A nanobody against V-type ATP synthase subunit F

Our target is subunit F of the V-type ATP synthase from Eubacteriales: MRYKIAAMGRPDEVFPFLQIGIDTFAPEGGNALSRQVAGLVKEGYALFFVSQDCLAKNPALLSSYDHHPSVTIVPIPGLVSEQSLGLERIQSMVEKALGQNIL

Our starting nanobody, numbered sequentially along its chain, is: QVQLQESGGGLVQPGGSLRLSCAASGSVSSIYGTGWYRQAPGKQREQVATIFRSGVTHYADSVKGRFTISRDNAKNTVYLQMNSLKPEDTAVYYCNAGRLEGSIFEPISWGQGTQVTVSS

This is the structural model for those sequences.
Amino acid sequence: MRYKIAAMGRPDEVFPFLQIGIDTFAPEGGNALSRQVAGLVKEGYALFFVSQDCLAKNPALLSSYDHHPSVTIVPIPGLVSEQSLGLERIQSMVEKALGQNIL
Amino acid sequence: QVQLQESGGGLVQPGGSLRLSCAASGSVSSIYGTGWYRQAPGKQREQVATIFRSGVTHYADSVKGRFTISRDNAKNTVYLQMNSLKPEDTAVYYCNAGRLEGSIFEPISWGQGTQVTVSS
């Protein structure tokens, strides 16, 4: 029951994840994003928090992992209209995702 | 090192209730989440309920509405209140503590288990 966690997005989107020790990555553009995620899966990452803006530009990513037995993609807000996510809310997001995927 | 001790198992009739306890000792500050798992004969171990450091909880669909996980930080003890018990809930119940180290969530420790039997 060992999970490796990644957060992908712009620096301001992923900074709260970095603050709690989660590995962060700048998303590659276009079709390279899917290859980037597949590479991280091979490195042992299983839980991916990906900005909504990034997912909107790469809709195939979500569908590629919808039925995956061990890899989960979780959208994070990428909207500019509100402040960055607070640390407590990031912790809740991580904990909810962990609870749904612990086996 | 973290040590976990389960208690509260037993024999109960269908519709009855039990409260399981998972008492933690040792390096308890390293615990990020504590969960209850169960294993029935011939089946794989499955998650039942988990409570994390911030108080976030998660339940398996089969126990939602019947089981409640809670924590007493002063006693370093996690509880599983099991109500409306069914024969299908019969299993050995284990608690497990995990930590979040950097980007990795991993188990620290398992208890030895406590038997719950639901039978008339």
């Amino acid at each position: 029951m060992r999970y490796k966690i990644a957060a992908m997005g712009r620096p301001d989107e992923v900074f709260p994840f970095l603050q709690i020790g989660i590995d962060t990555f700048a998303p590659e553009g276009g079709n390279a994003l899917s290859r980037q995620v597949a590479g991280l899966v091979k490195e042992g990452y299983a839980l991916f928090f990906v900005s909504q803006d990034c997912l909107a530009k790469n809709p195939a990513l979500l569908s590629s992992y919808d039925h995956h037995p061990s890899v989960t993609i979780v959208p994070i807000p990428g909207l500019v209209s509100e402040q960055s996510l607070g640390l407590e809310r990031i912790q809740s997001m991580v904990e909810k995702a962990l609870g749904q995927n612990i086996l | 090192q973290v040590q976990l001790q389960e208690s509260g198992g037993g024999l109960v009739q269908p519709g009855g209730s039990l409260r399981l306890s998972c008492a933690a000792s040792g390096s308890v500050s390293s615990i990020y989440g504590t969960g209850w798992y169960r294993q029935a004969p011939g089946k794989q171990r499955e998650q039942v309920a988990t409570i994390f450091r911030s108080g976030v909880t998660h339940y398996a669909d089969s126990v939602k509405g019947r089981f409640t996980i809670s924590r007493d930080n002063a006693k370093n003890t996690v509880y599983l209140q099991m109500n409306s018990l069914k024969p299908e809930d019969t299993a050995v119940y284990y608690c497990n503590a995990g930590r979040l180290e950097g980007s990795i969530f991993e188990p620290i420790s398992w208890g030895q288990g406590t038997q719950v039997t639901v039978s008339s």

Every structure and every effect on binding here is computed, with nothing measured at the bench.

We begin by swapping Val56 to Phe in CDR2 and Ser103 to Thr in CDR3, which is expected to weaken binding. In the parent, our best design so far, Val56 rests against the target's helical Ser92 and Glu95. Ser103 pairs its backbone with target Ile5 and Gly21, and its hydroxyl bonds to the backbone of Ile5 and Asp23. The variant cannot be placed reliably, so we have no new contacts to read. Both swaps add bulk, and either might crowd its site.

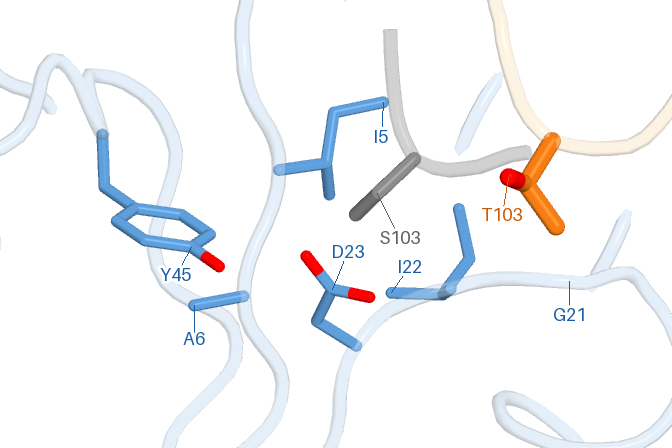
Binder Ser103 to Thr, overlaid on the parent's pose near target Ile5, Gly21, Ile22 and Asp23, with the old side chain gray, the new one orange and target residues blue. Throughout, dashed lines are the polar contacts of just the one model drawn; the discussion ignores those that don't recur across predictions.

Next come Ile104 to Val and Pro107 to Ile, both in CDR3. The binder bearing them far outperforms the parent in the prediction. Val104 lies against the target's Arg2 and Lys4, just as isoleucine did. Position 107, however, goes from simply touching target Met1 to forming a backbone hydrogen bond with it. Proline has no amide hydrogen to donate, so replacing it plausibly extends the loop's pairing along the target's first strand, though we cannot separate the two swaps. We carry both forward.

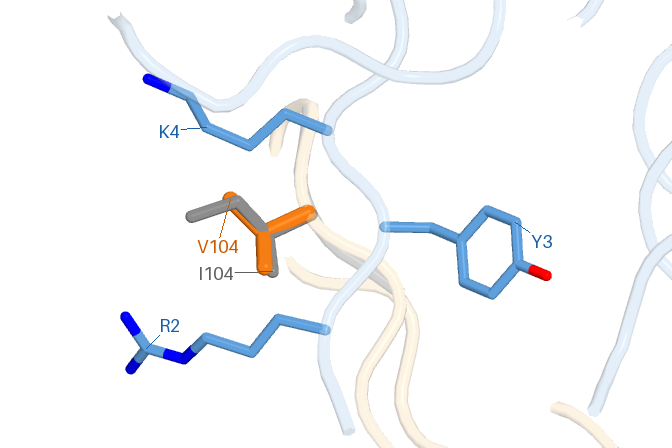
Binder Ile104 to Val, beside target Arg2, Tyr3 and Lys4.

Staying in CDR3, we take Gly102 to Phe and Ser103 to Leu. The modelled grip on the target loosens sharply, and no convincing pose emerges. The parent's Gly102 only grazes target Ile20, Gly21 and Ile22, while Ser103 sits close against the target's backbone. Two large greasy side chains may simply not fit where the chains approach so closely. We keep the parent.

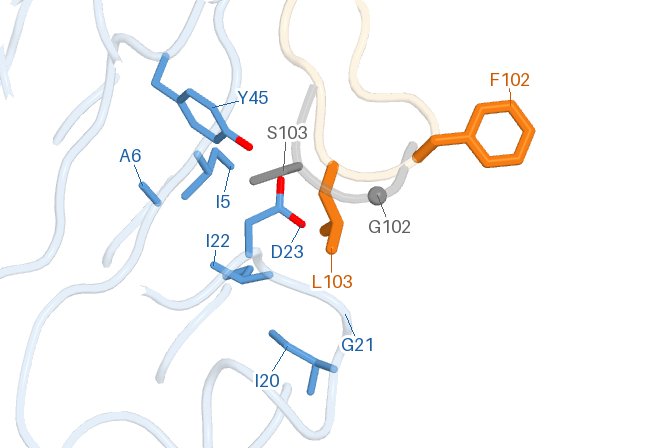
Binder Gly102 to Phe and Ser103 to Leu, near target Ile5, Ile20, Gly21, Ile22 and Asp23.

Now consider Gly102 to Ser with Val104 to Phe. This pair is expected to leave binding about as it is. Ser102 just brushes target Gly21, and Phe104 leans on the same Arg2 and Lys4 that valine did. Position 104 seems to accept hydrophobic side chains of quite different sizes, perhaps because those long, flexible neighbors can adjust. With no gain, the parent stays.

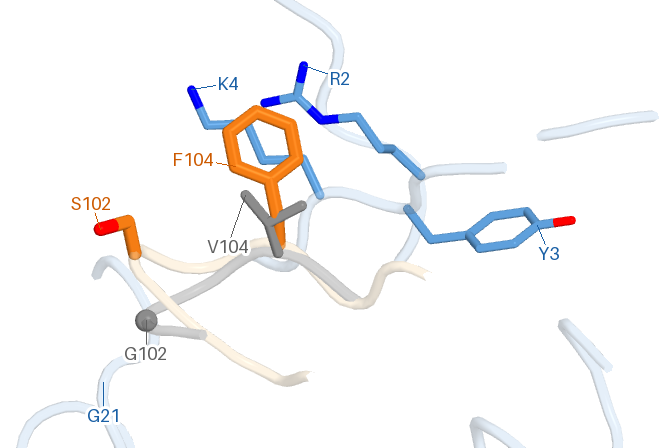
Binder Gly102 to Ser and Val104 to Phe, with target Arg2, Tyr3, Lys4 and Gly21.

The next variant combines Ser103 to Gly with Phe105 to Leu, and it is predicted to fall far below the parent. Phe105, in CDR3, ordinarily pairs its backbone with target Tyr3 while its ring sits against the target's helical Leu98 and Ile102. Leucine is hydrophobic too, but smaller and not flat, and glycine gives up the serine hydroxyl. Without a dependable pose, we cannot tell from this variant which loss matters.

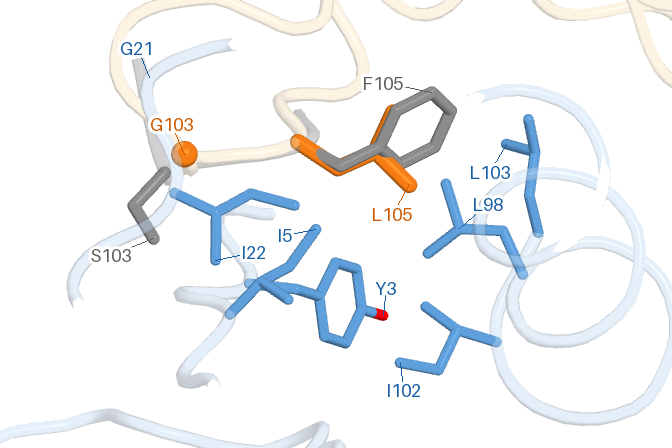
Binder Ser103 to Gly and Phe105 to Leu, among target Tyr3, Ile5, Gly21, Leu98 and Ile102.

Suppose Phe105 to Leu comes instead with Tyr32 to Phe, in CDR1. The computed grip again loosens greatly, and the binder finds no settled position. Tyr32 normally touches target Glu95 and hydrogen-bonds to it, a bond phenylalanine's ring cannot make. But the swap shared with the previous variant is Leu105, so suspicion falls on the loss of that aromatic ring.

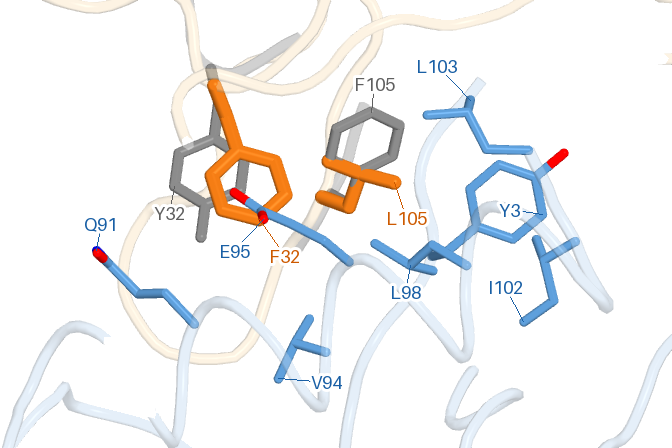
Binder Tyr32 to Phe and Phe105 to Leu, with target Tyr3, Glu95, Leu98 and Ile102.

We turn to Phe52 to Leu, in CDR2, together with Phe105 to Ser. These are expected to weaken binding severely. The parent's Phe52 spreads across target Glu95, Leu98, Gly99 and Ile102, so it shares a hydrophobic patch with Phe105. The variant has no trustworthy pose, and a reasonable inference is that shrinking both rings leaves too little to cover that patch.

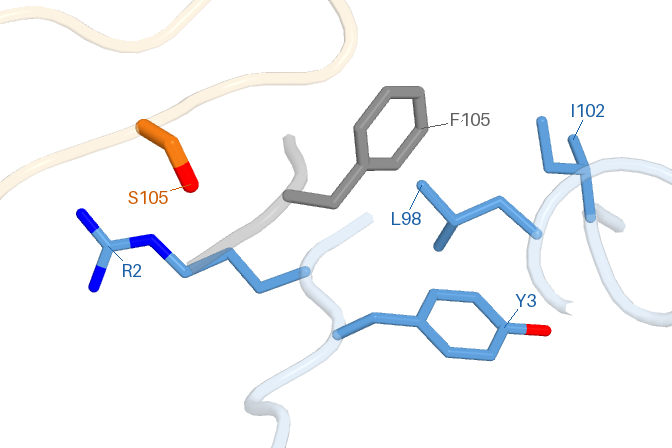
Binder Phe105 to Ser, overlaid on the parent's pose beside target Arg2, Tyr3, Leu98 and Ile102.

What about Tyr32 to Phe with Ser103 to Gly? In the model, this binder underperforms the parent by a wide margin. Phe32 loses the hydrogen bond to target Glu95, though it still touches that residue and now reaches Leu98. Gly103 keeps the backbone pairing with target Ile5 and Gly21, but the hydroxyl's bonds and the packing on Ile22 and Asp23 disappear. The binder's Val56 also slips off target Ser92. Shedding polar anchors at both sites may be too much for this parent.

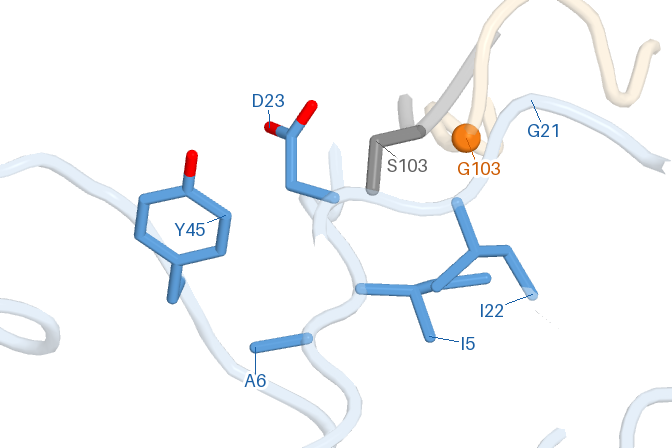
Binder Ser103 to Gly, near target Ile5, Gly21, Ile22 and Asp23.

Then we have Phe105 to His and Ile107 to Gly. The predicted grip loosens dramatically, with no credible pose. Histidine keeps a ring, but a smaller, more polar one that probably suits the target's Leu98 and Ile102 poorly. Glycine could still form the backbone bond that Ile107 makes to target Met1, but may leave the loop too floppy to hold it. The parent stands.

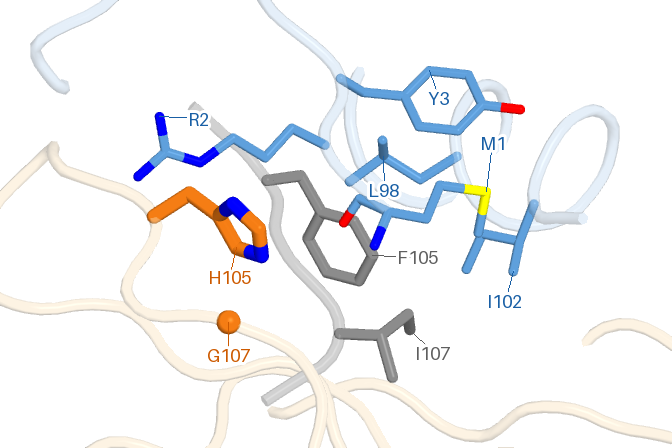
Binder Phe105 to His and Ile107 to Gly, overlaid on the parent's pose with target Met1, Tyr3, Leu98 and Ile102.

Over in CDR2, Val56 to Phe with His58 to Val is expected to weaken binding. Position 56 moves from target Ser92 and Glu95 to Glu95 and Lys96, and the binder's Tyr32 picks up target Leu98. His58 had lain against target Gly99 and Gln100 and hydrogen-bonded to the Gly99 backbone. Valine hardly reaches either residue and has no polar group for that bond, which may account for the decline.

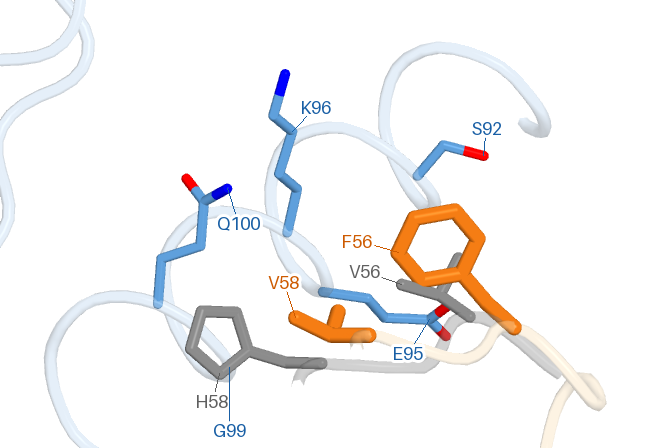
Binder Val56 to Phe and His58 to Val, along target Ser92, Glu95, Lys96, Gly99 and Gln100.

Now we pair Tyr32 to Arg with Phe52 to Val, and the resulting binder is predicted to underperform the parent. You might expect arginine to form a salt bridge with target Glu95, but it only skims Glu95 and Leu98. Val52 retains just Glu95 from the broad surface that phenylalanine covered. The binder's Thr50 gains a bond to the target's Gly99 backbone, but His58 loses its own, and Val56 lifts off the helix. It looks as though this face needs the rings' coverage more than an opposite charge.

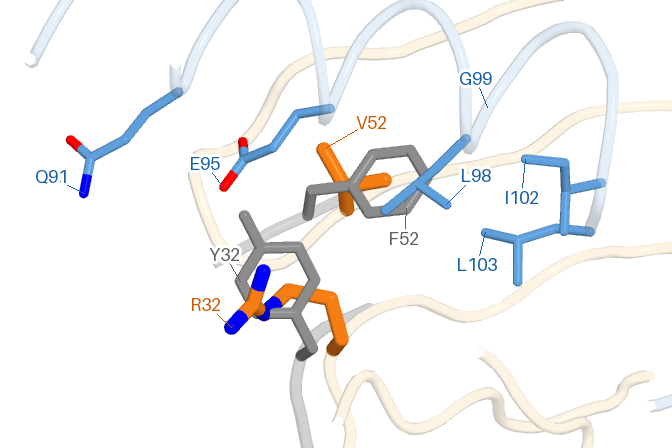
Binder Tyr32 to Arg and Phe52 to Val, facing target Glu95, Leu98, Gly99 and Ile102.

Our next variant has Ser54 to Ala, in CDR2, and Ser103 to Gly. Its modelled grip tightens. Both positions give up their hydroxyl bonds yet keep their backbone bonds, Ala54 to target Glu95 and Gly103 to target Ile5 and Gly21. Elsewhere, the binder's framework Gln47 gains a bond to the backbone of target Ile102, and Val56 reaches target Lys96. Smaller side chains may let the binder settle differently, but the contacts do not fully explain the gain. Notice that Gly103 also appeared in two poor variants, so its company evidently matters. This becomes the parent.

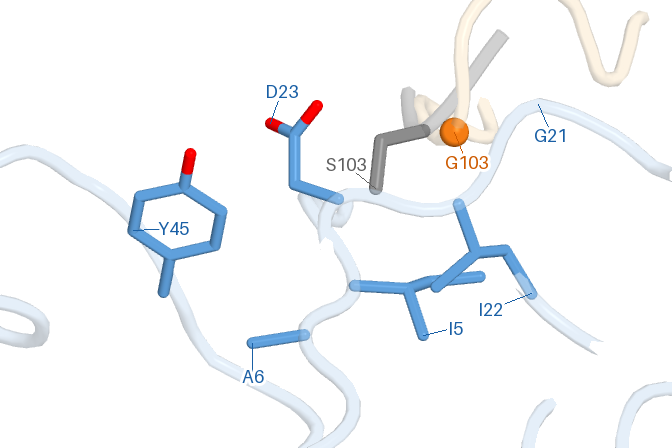
Binder Ser103 to Gly, beside target Ile5, Gly21, Ile22 and Asp23.

On that background, Val56 to Thr with Gly98 to Phe, in CDR3, is expected to weaken binding greatly. Thr56 hydrogen-bonds to target Glu95 but gives up valine's contact with Ser92 and Lys96. Binder position 98, previously without a steady partner, now touches target Ile102. The binder's Tyr32 gains a bond to target Gln91, while Gln47 loses its bond to target Ile102. New hydrogen bonds are no guarantee, perhaps because polar groups must shed water to make them.

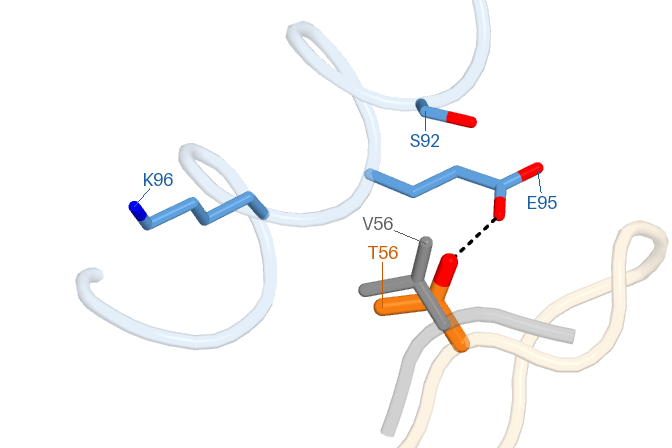
Binder Val56 to Thr, against target Ser92, Glu95 and Lys96.

Here is Val56 to Thr with His58 to Lys. This binder falls well short of the parent in the prediction. Thr56 again bonds to target Glu95 at the expense of Ser92 and Lys96. Lys58 touches target Gly99 but lacks histidine's hydrogen bond and its contact with Gln100. The binder's Gln47 loses its bonds to the target backbone, and Phe105 comes away from target Ile102, suggesting a disturbance that spreads beyond CDR2. The parent is unchanged.

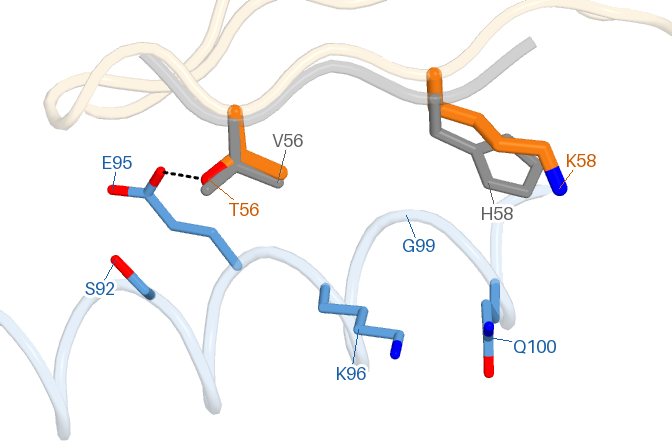
Binder Val56 to Thr and His58 to Lys, with target Ser92, Glu95, Lys96, Gly99 and Gln100.

We now put Tyr32 to Phe together with Gly98 to Phe, and the computed grip tightens. Phe32 trades the hydrogen bond to target Glu95 for packing across Ile20, Glu95 and Leu98. The new Phe98 meets target Met1 and Leu103. The binder's Thr50 and Phe52 also reach that leucine, and Ala54 touches target Gln91, although framework Tyr37 and Gln47 lose contacts. Wider hydrophobic coverage plausibly outweighs those losses. Each swap has appeared in poorer variants, so the credit belongs to the pair in this setting, and we carry both forward.

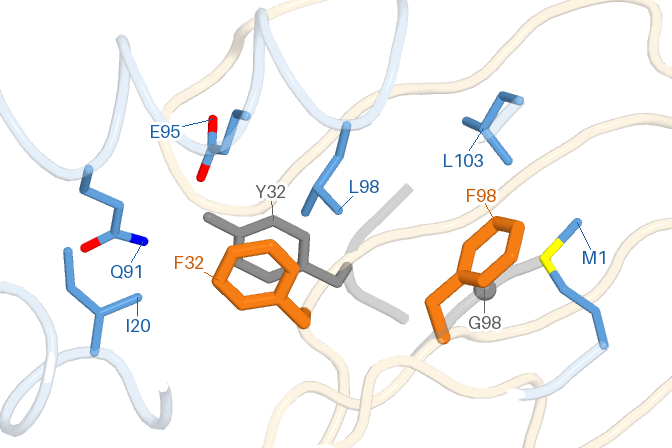
Binder Tyr32 to Phe and Gly98 to Phe, among target Met1, Ile20, Glu95, Leu98 and Leu103.

With this parent, we revisit Val56 to Thr and His58 to Lys, which are expected to weaken binding substantially. This time Lys58 preserves the hydrogen bond to the target's Gly99 backbone. Thr56 still bonds to target Glu95 while abandoning Ser92 and Lys96, and the binder's Phe32 loses target Ile20. Lost packing at position 56 runs through all the Thr56 variants, making it the likelier cause, though that swap never appears alone.

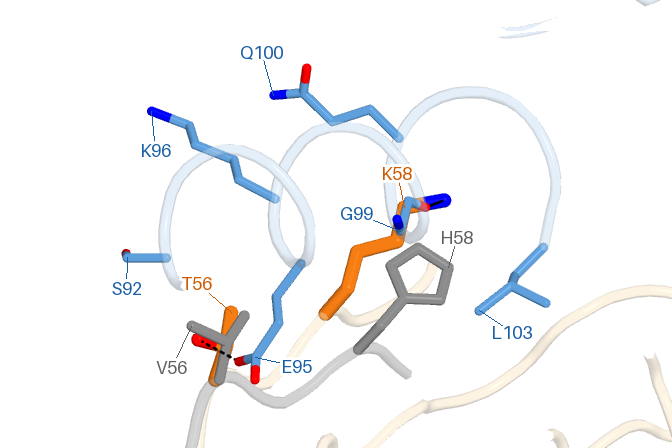
Binder Val56 to Thr and His58 to Lys, near target Ser92, Glu95, Lys96, Gly99 and Leu103.

The best design therefore carries Tyr32 to Phe, Ser54 to Ala, Gly98 to Phe, Ser103 to Gly, Ile104 to Val and Pro107 to Ile. It has a confidently modelled interface and is predicted to bind far better than our starting point: QVQLQESGGGLVQPGGSLRLSCAASGSVSSIFGTGWYRQAPGKQREQVATIFRAGVTHYADSVKGRFTISRDNAKNTVYLQMNSLKPEDTAVYYCNAFRLEGGVFEIISWGQGTQVTVSS

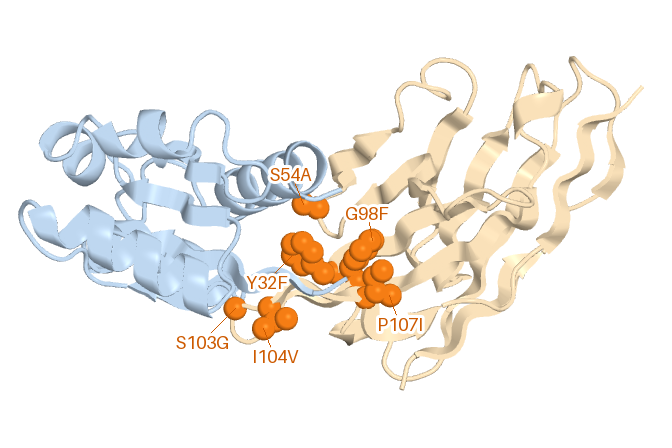
The whole final complex, with the target pale blue, the binder pale orange and side chains that differ from the start as orange spheres.

So what does this target want? The predictions favor a CDR3 that pairs backbone to backbone with it, through binder positions 103, 105 and 107 to target Ile5 and Gly21, Tyr3 and Met1, respectively. They favor a small residue at 103, phenylalanine at 105 and isoleucine over proline at 107. Position 104 tolerates several hydrophobic side chains, and the binder's Glu106 keeps a salt bridge to target Arg2.

Around the target's Glu95, Leu98 and Leu103, the predictions favor aromatic coverage from binder positions 32, 52 and 98, with a small residue at 54, valine at 56 and histidine at 58 reaching the target's Gly99 backbone. They discourage bulk at 103, replacing the rings at 52 or 105, and trading packing for a polar group at 56. Since every swap came with a partner, these preferences are best read as combinations and checked again on each new parent.